Student: The target is precorrin-6y C5,15-methyltransferase (decarboxylating) subunit CbiE, from Streptomycetaceae.

Target sequence: MSGLRTLLGPRHAGHTMPADELGALSLPVGDDGVVIGDDAEGHPQMVGFHRSAPYDVLLIGGLWTAQVIALRAAGTGARVVVETGRAQAWTLLAQAAGAGLECITLHDVGRVPPQGATVGSPVVVVRDAGMRPPRGRVVSGPWQSVLTLLPYLSPVAPRLMRNSTLVGIQRVSPREAEQIGRILGLSSAESEALPTLADGVTLWCAGRERHWVMTSPTDAESGLLGTARRMD

Starting binder: GYETVDLELTLVFKGKEYPIKVRVVYNTDNPQFSPFRFIQRANREITKALKRQGVSMEDVRKMLPRIVHDLLKAV

Computed backbone of the complex, before any changes:
């Protein structure tokens, strides 16, 4: 909280962030979603969760990355709906971001109610449902995207990859990397890199597009969630 | 007690600049206070300010991801 303490000192009547700092950091804006990290050149990269069409994202990766995405999505004013078999892993995040009222809600696997997503109140459903998420229970739609977390490649992964607009892949075994490479049409260099990825590094794939992204936590995120890790 | 932070920023979207001056009020005695709640409150105020300048809610949504990113780095 050191940056916030600097901004919020007990006697502050106000604090001004310099316009130059924010103006100098402008991105080409046109996507509505969440900044998930930086590319190798240091440019912020975004996943466009908030859109008028269904959007399905698969992350073959760790809980930490899904939680950073959830926290940032809540920060944009989206409602985050977590479907999880391990609610206790999410409780501190839900308290910090939304206190359970509107911003982040936790639901048992298979128990996510209809959400009523709109442009003014977009929804990201985060499915932390293990290696075999239930079929047909959670459906993307206008202003409701679905992020499915698979810890590792599972027998359902090929179907989920085919049905997802965007697939993110964190470190996996060499055998898993070969199978993913065949399914997604990765180059040999891309497939061979997957087993060696550092924690927090994700290869994001959409069609033939490939984006290497490092997700680095801010100080506030590190205080809540710890540092990047592939394993829980 | 209740405290305030004044935010002054200029947002750039589709070649236009939107100067924003907003005030965020928070209660430091609230044990659930956090930087993430500050960001959510800041975004609510920024959204109101942009809508008063005639920006559609759809366009506001497109601006918020970068705003959240920058605010998170500042706290």
């Amino acid at each position: 909280m050191s940056g916030l303490r600097t901004l919020l000192g007990p006697r502050h009547a106000g604090h001004t962030m310099p316009a130059d700092e924010l103006g100098a950091l402008s991105l080409p804006v046109g996507d509505d979603g969440v900044v998930i990290g930086d590319d190798a050149e240091g440019h912020p990269q975004m996943v466009g969760f908030h859109r008028s069409a269904p959007y399905d994202v698969l992350l073959i990766g760790g809980l930490w990355t899904a939680q950073v995405i959830a926290l940032r999505a809540a920060g944009t004013g989206a409602r985050v709906v977590v479907e999880t078999g391990r609610a206790q892993a999410w409780t501190l995040l839900a308290q910090a971001a939304g206190a359970g009222l509107e911003c982040i809600t936790l639901h048992d696997v298979g128990r996510v109610p209809p959400q009523g997503a709109t442009v003014g109140s977009p929804v990201v459903v985060v499915r932390d449902a293990g290696m075999r998420p239930p079929r047909g229970r959670v459906v993307s739609g206008p202003w409701q995207s679905v992020l499915t977390l698979l810890p590792y490649l599972s027998p359902v992964a090929p179907r989920l990859m085919r049905n997802s607009t965007l697939v993110g892949i964190q470190r996996v075994s060499p055998r898993e990397a070969e199978q993913i490479g065949r399914i997604l049409g990765l180059s040999s260099a891309e497939s061979e890199a997957l087993p060696t990825l550092a924690d927090g590094v994700t290869l994001w794939c959409a069609g033939r597009e490939r984006h290497w992204v490092m997700t680095s936590p801010t100080d506030a995120e590190s205080g809540l969630l710890g540092t990047a890790r592939r394993m829980d | 007690g209740y405290e305030t932070v004044d935010l002054e920023l200029t947002l750039v979207f589709k070649g236009k600049e939107y100067p924003i001056k907003v005030r965020v009020v928070y209660n430091t005695d609230n044990p659930q206070f956090s930087p993430f709640r500050f960001i959510q409150r800041a975004n609510r105020e920024i959204t109101k300010a942009l809508k008063r300048q005639g920006v559609s809610m759809e366009d506001v949504r497109k601006m918020l991801p970068r705003i959240v990113h920058d605010l998170l780095k500042a706290v």

Tutor: All structures and binding changes here come from a computer model's assessment of each variant's interface, not from measurements.

Student: What does Gln40Phe do in the binder's first helix?

Tutor: It is expected to reduce affinity sharply. Gln40 hydrogen-bonds to the backbone of target Ala97, which a phenylalanine side chain cannot do. That loss or the ring's bulk may be responsible, but the variant cannot be placed reliably on the target, so its contacts are unknown. The starting binder remains the reference for comparison.

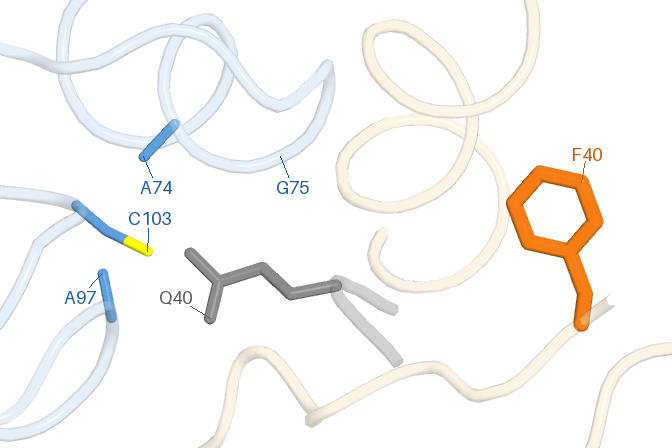
Gln40Phe overlaid on the earlier pose, with the old side chain gray, the new one orange, and target Ala74, Gly75, Ala97 and Cys103 blue. Dashes in these pictures mark polar contacts in a single prediction; the description keeps to bonds found in a majority of the models.

Student: And Arg66Met, in the second helix?

Tutor: That mutation is predicted to be helpful. Arginine lies against target Leu25 and Leu27, whereas methionine meets Met17, Leu22 and Pro44. An uncharged, flexible side chain probably suits these nonpolar neighbors better. Elsewhere, binder Arg37 gains a hydrogen bond to the backbone of target Gln95. This variant becomes the reference.

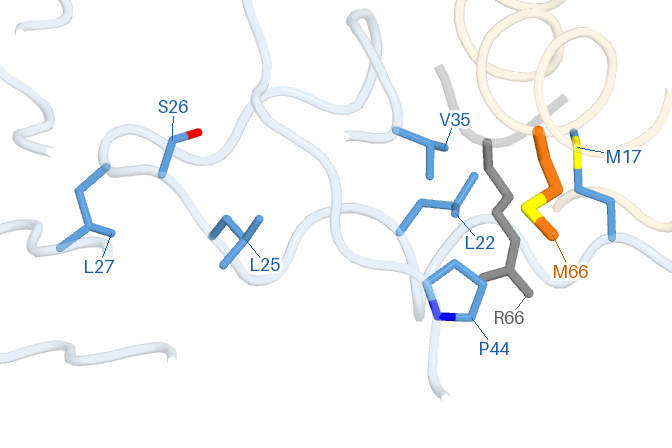
Arg66Met with target Met17, Leu22, Leu25, Leu27 and Pro44.

Student: What about Lys62Ile, in the same helix?

Tutor: It is predicted to be harmful, so lysine stays. Both side chains touch target Asp31, and the binder even gains contacts elsewhere, so contacts alone don't explain it. Possibly a positive charge is useful beside the target's acidic Asp31 and Asp32.

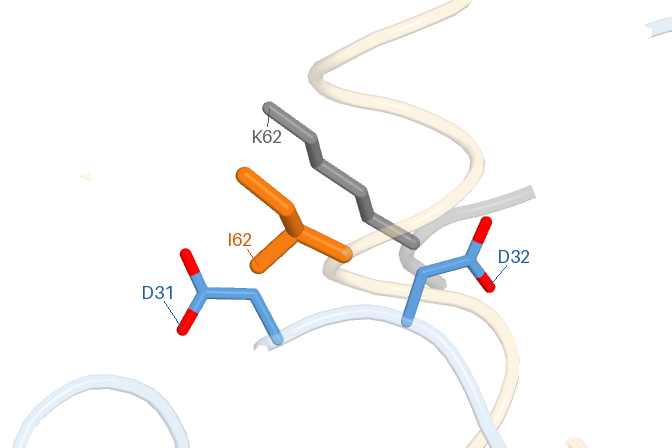
Lys62Ile with target Asp31 and Asp32.

Student: How does Ser34Ala fare in the first helix?

Tutor: It is expected to enhance affinity. Serine's hydrogen bond to the backbone of target Ala96 disappears, and alanine only grazes target Leu4. However, binder Tyr26 now meets that leucine, and binder Gln32 reaches target Gly223 and Leu224. Alanine favors helices and may help this region settle against the target. The mutation joins Arg66Met in the reference.

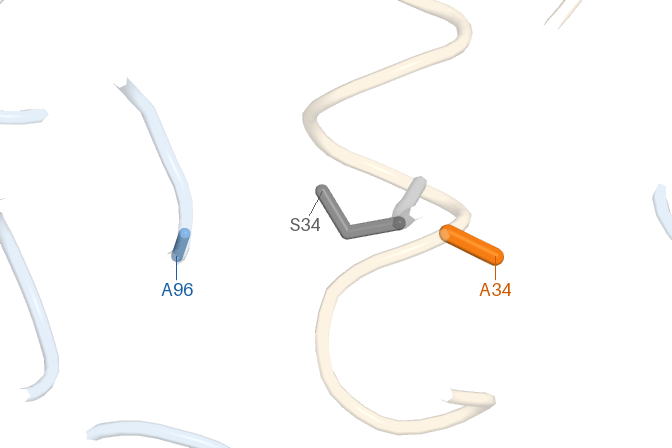
Ser34Ala with target Ala96.

Student: Further along that helix, what does Asn43Gln do?

Tutor: The prediction is that it helps. Asparagine hydrogen-bonds to the backbone of target Gly75, while the longer glutamine rests against target Thr76. Nearby, binder Gln40 gains a hydrogen bond to the backbone of target Ala74 and a contact with Cys103, so the benefit may involve a local adjustment. The reference now includes Gln43.

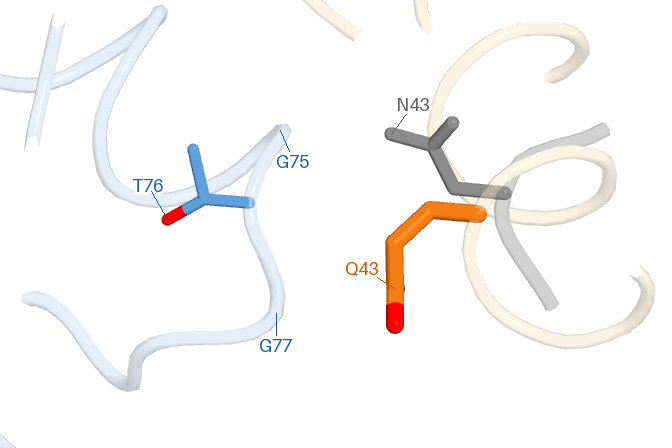
Asn43Gln with target Gly75, Thr76 and Gly77.

Student: What about Gln32Tyr, in the loop before that helix?

Tutor: Predicted affinity is about the same. Glutamine hydrogen-bonds to the backbone of target Gly223 and touches Leu224, whereas tyrosine simply leans on Gly223. The bond seems dispensable, or the ring compensates. The reference keeps Gln32.

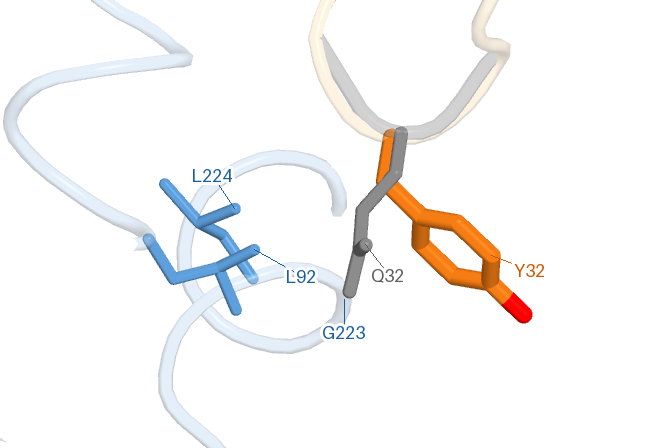
Gln32Tyr with target Leu92, Gly223 and Leu224.

Student: Back at binder position 43, what happens with Gln43Thr?

Tutor: It is predicted to be harmless, with no gain. Threonine trades the contact with target Thr76 for a hydrogen bond to the Gly75 backbone, and binder Gln40 loses its bond to target Ala74. Asparagine also bonds to Gly75 yet fares worse, so these contacts don't cleanly explain the ranking. Gln43 stays.

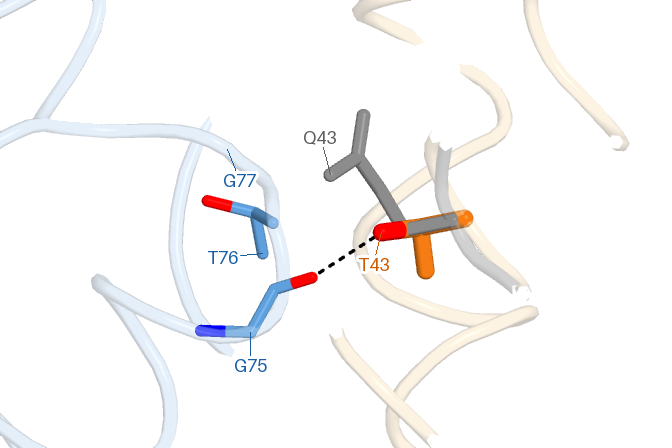
Gln43Thr with target Gly75, Thr76 and Gly77.

Student: And Glu8Asp, in the binder's first strand?

Tutor: Little change in affinity is expected. Glutamate only brushes target Gly14 and His15, and the shorter aspartate is just as loosely associated with target His12 and Ala13. There seems little to lose, and the reference is unchanged.

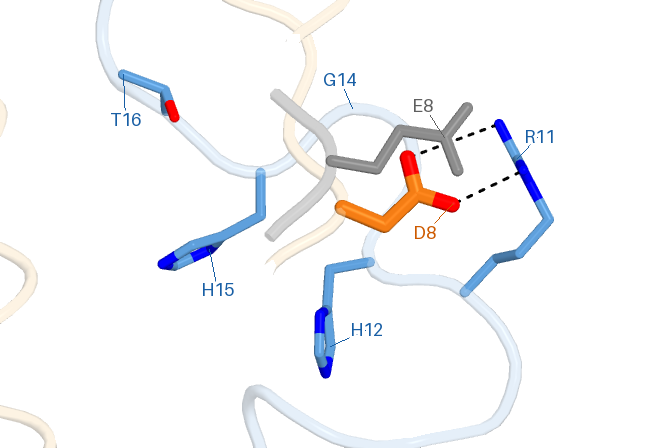
Glu8Asp with target His12, Gly14 and His15.

Student: What does Leu72Phe do in the second helix?

Tutor: It comes out as neutral in the prediction. Leucine sits against target Arg72, and the larger ring also reaches target Leu71 and Glu221. Meanwhile, binder Phe36 loses contact with target Ala96, and binder Gln40 loses its bond to target Ala74. Gains and losses may cancel. Leucine is retained.

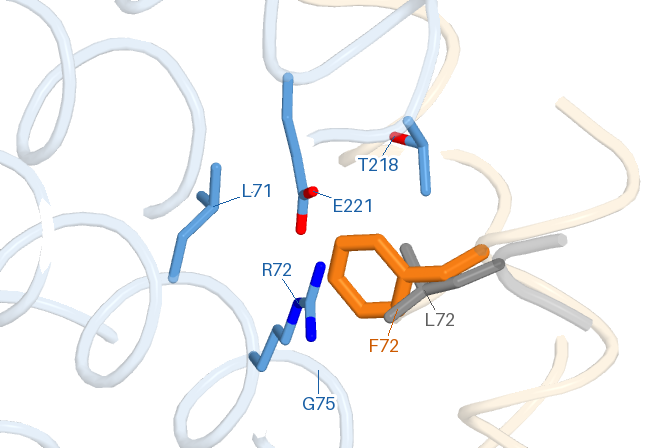
Leu72Phe with target Leu71, Arg72 and Glu221.

Student: How about Ala74Arg, near that helix's end?

Tutor: Affinity is expected to stay about level. Alanine touches target Leu7, while arginine meets target Met17. The binder also shifts, and its Asp6 forms a backbone hydrogen bond with target His15. The new arrangement offers no apparent advantage, so the reference keeps alanine.

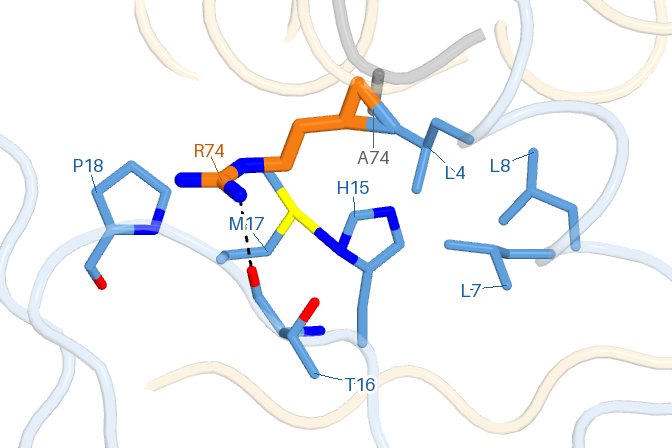
Ala74Arg with target Leu7, His15 and Met17.

Student: What does Glu8Ile do in the first strand?

Tutor: This mutation is predicted to be harmless. Glutamate's faint contacts with target Gly14 and His15 vanish, and isoleucine finds no lasting partner. Together with the aspartate variant, that suggests this side chain contributes little. Glu8 remains.

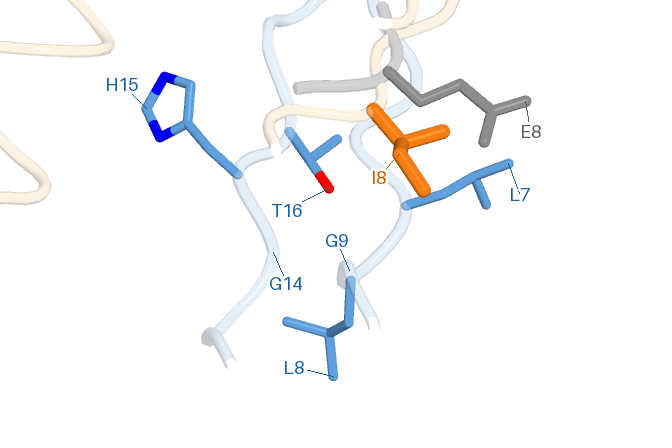
Glu8Ile with target Leu8, Gly14, His15 and Thr16.

Student: And Lys62Arg, in the second helix?

Tutor: No real change in affinity is predicted. Both side chains just skim target Asp31 and Asp32. Since arginine is tolerated and isoleucine is not, a positive charge, or at least a polar side chain, probably suits this acidic loop. The reference keeps lysine.

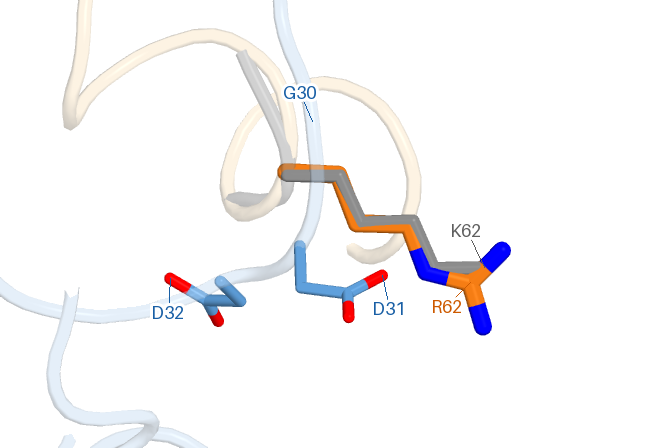
Lys62Arg, with the old binder overlaid on the new pose, beside target Gly30, Asp31 and Asp32.

Student: What about Phe33Leu, in the first helix?

Tutor: It is expected to leave affinity much as it is. Phenylalanine covers target Leu92, Gln95, Ala96 and Leu224, of which leucine keeps Gln95 and Ala96. Binder Arg37 loses its hydrogen bond to target Ala96, while binder Val12 gains a backbone bond with target Met17. A smaller hydrophobic residue apparently suffices, though Phe33 stays.

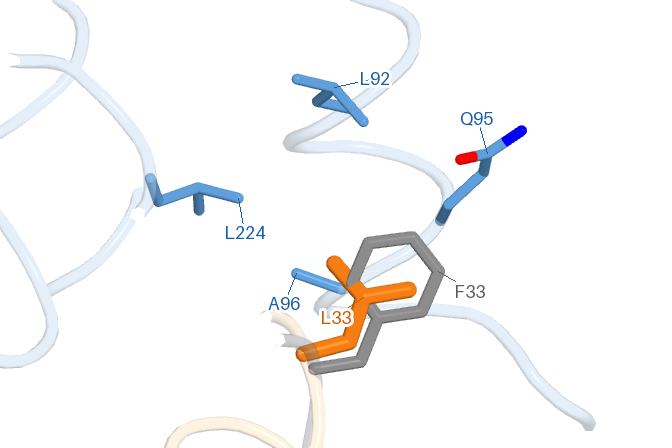
Phe33Leu with target Leu92, Gln95, Ala96 and Leu224.

Student: How does Gln32Asn fare in the adjoining loop?

Tutor: It is predicted to be neither helpful nor harmful. The shorter amide loses the hydrogen bond to target Gly223 and makes only glancing contact there and at Leu224. As with tyrosine, the bond appears unnecessary. The reference stands.

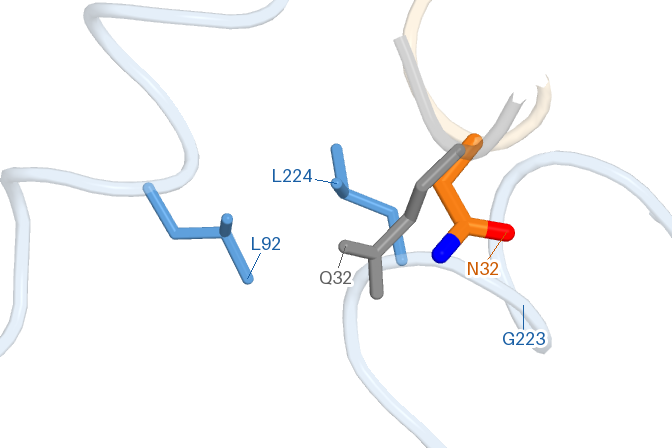
Gln32Asn with target Leu92, Gly223 and Leu224.

Student: And Lys73Asn, in the second helix?

Tutor: Expected affinity is essentially unchanged. Either residue scarcely reaches target Thr218, so length and charge probably matter little here. Lysine is kept.

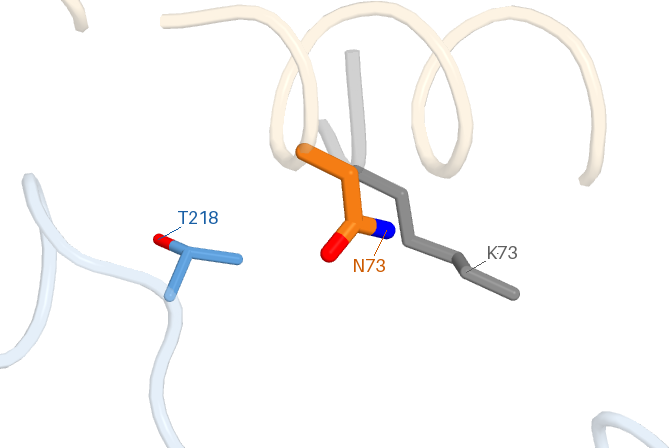
Lys73Asn with target Thr218.

Student: Which design is best overall?

Tutor: The reference carrying Ser34Ala/Asn43Gln/Arg66Met, a combination expected to enhance affinity greatly over the start. Its interface is predicted with confidence.

Final binder: GYETVDLELTLVFKGKEYPIKVRVVYNTDNPQFAPFRFIQRAQREITKALKRQGVSMEDVRKMLPMIVHDLLKAV

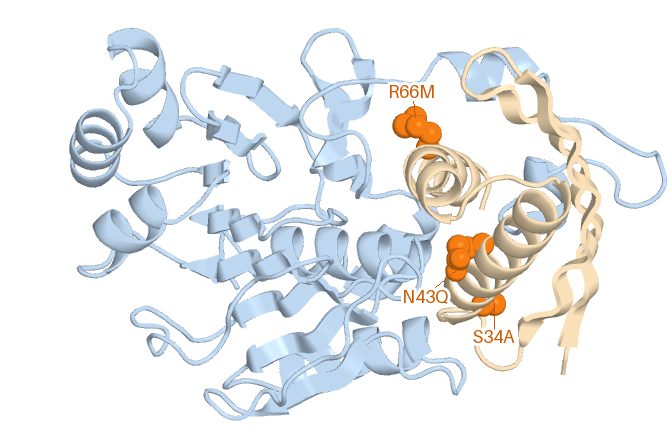
The final complex, with the target pale blue, the binder pale orange, and the Ser34Ala/Asn43Gln/Arg66Met side chains as orange spheres.

Student: So what does this target want from a binder?

Tutor: The predictions favor two helices that combine nonpolar packing with hydrogen bonds to the target's backbone. In the first, binder Phe36 nestles among target Leu71, Ala96, Ala220 and Leu224, while binder Arg37 and Gln40 supply hydrogen bonds. In the second, binder Arg61 bonds to the backbone of target Thr76, and binder Pro65, Val68 and His69 add packing. Of these, only Gln40 is varied, so the others' importance is inferred from structure.

On the binder, the predictions prefer methionine to arginine at 66, alanine to serine at 34, and glutamine or threonine to asparagine at 43. They favor glutamine at 40 and lysine or arginine at 62, and accept leucine or phenylalanine at 33 and 72. Positions 8, 32, 73 and 74 tolerate the mutations tried. What they argue against is an aromatic ring at 40, where glutamine meets the target's backbone, and a hydrophobic isoleucine at 62, beside the target's acidic loop.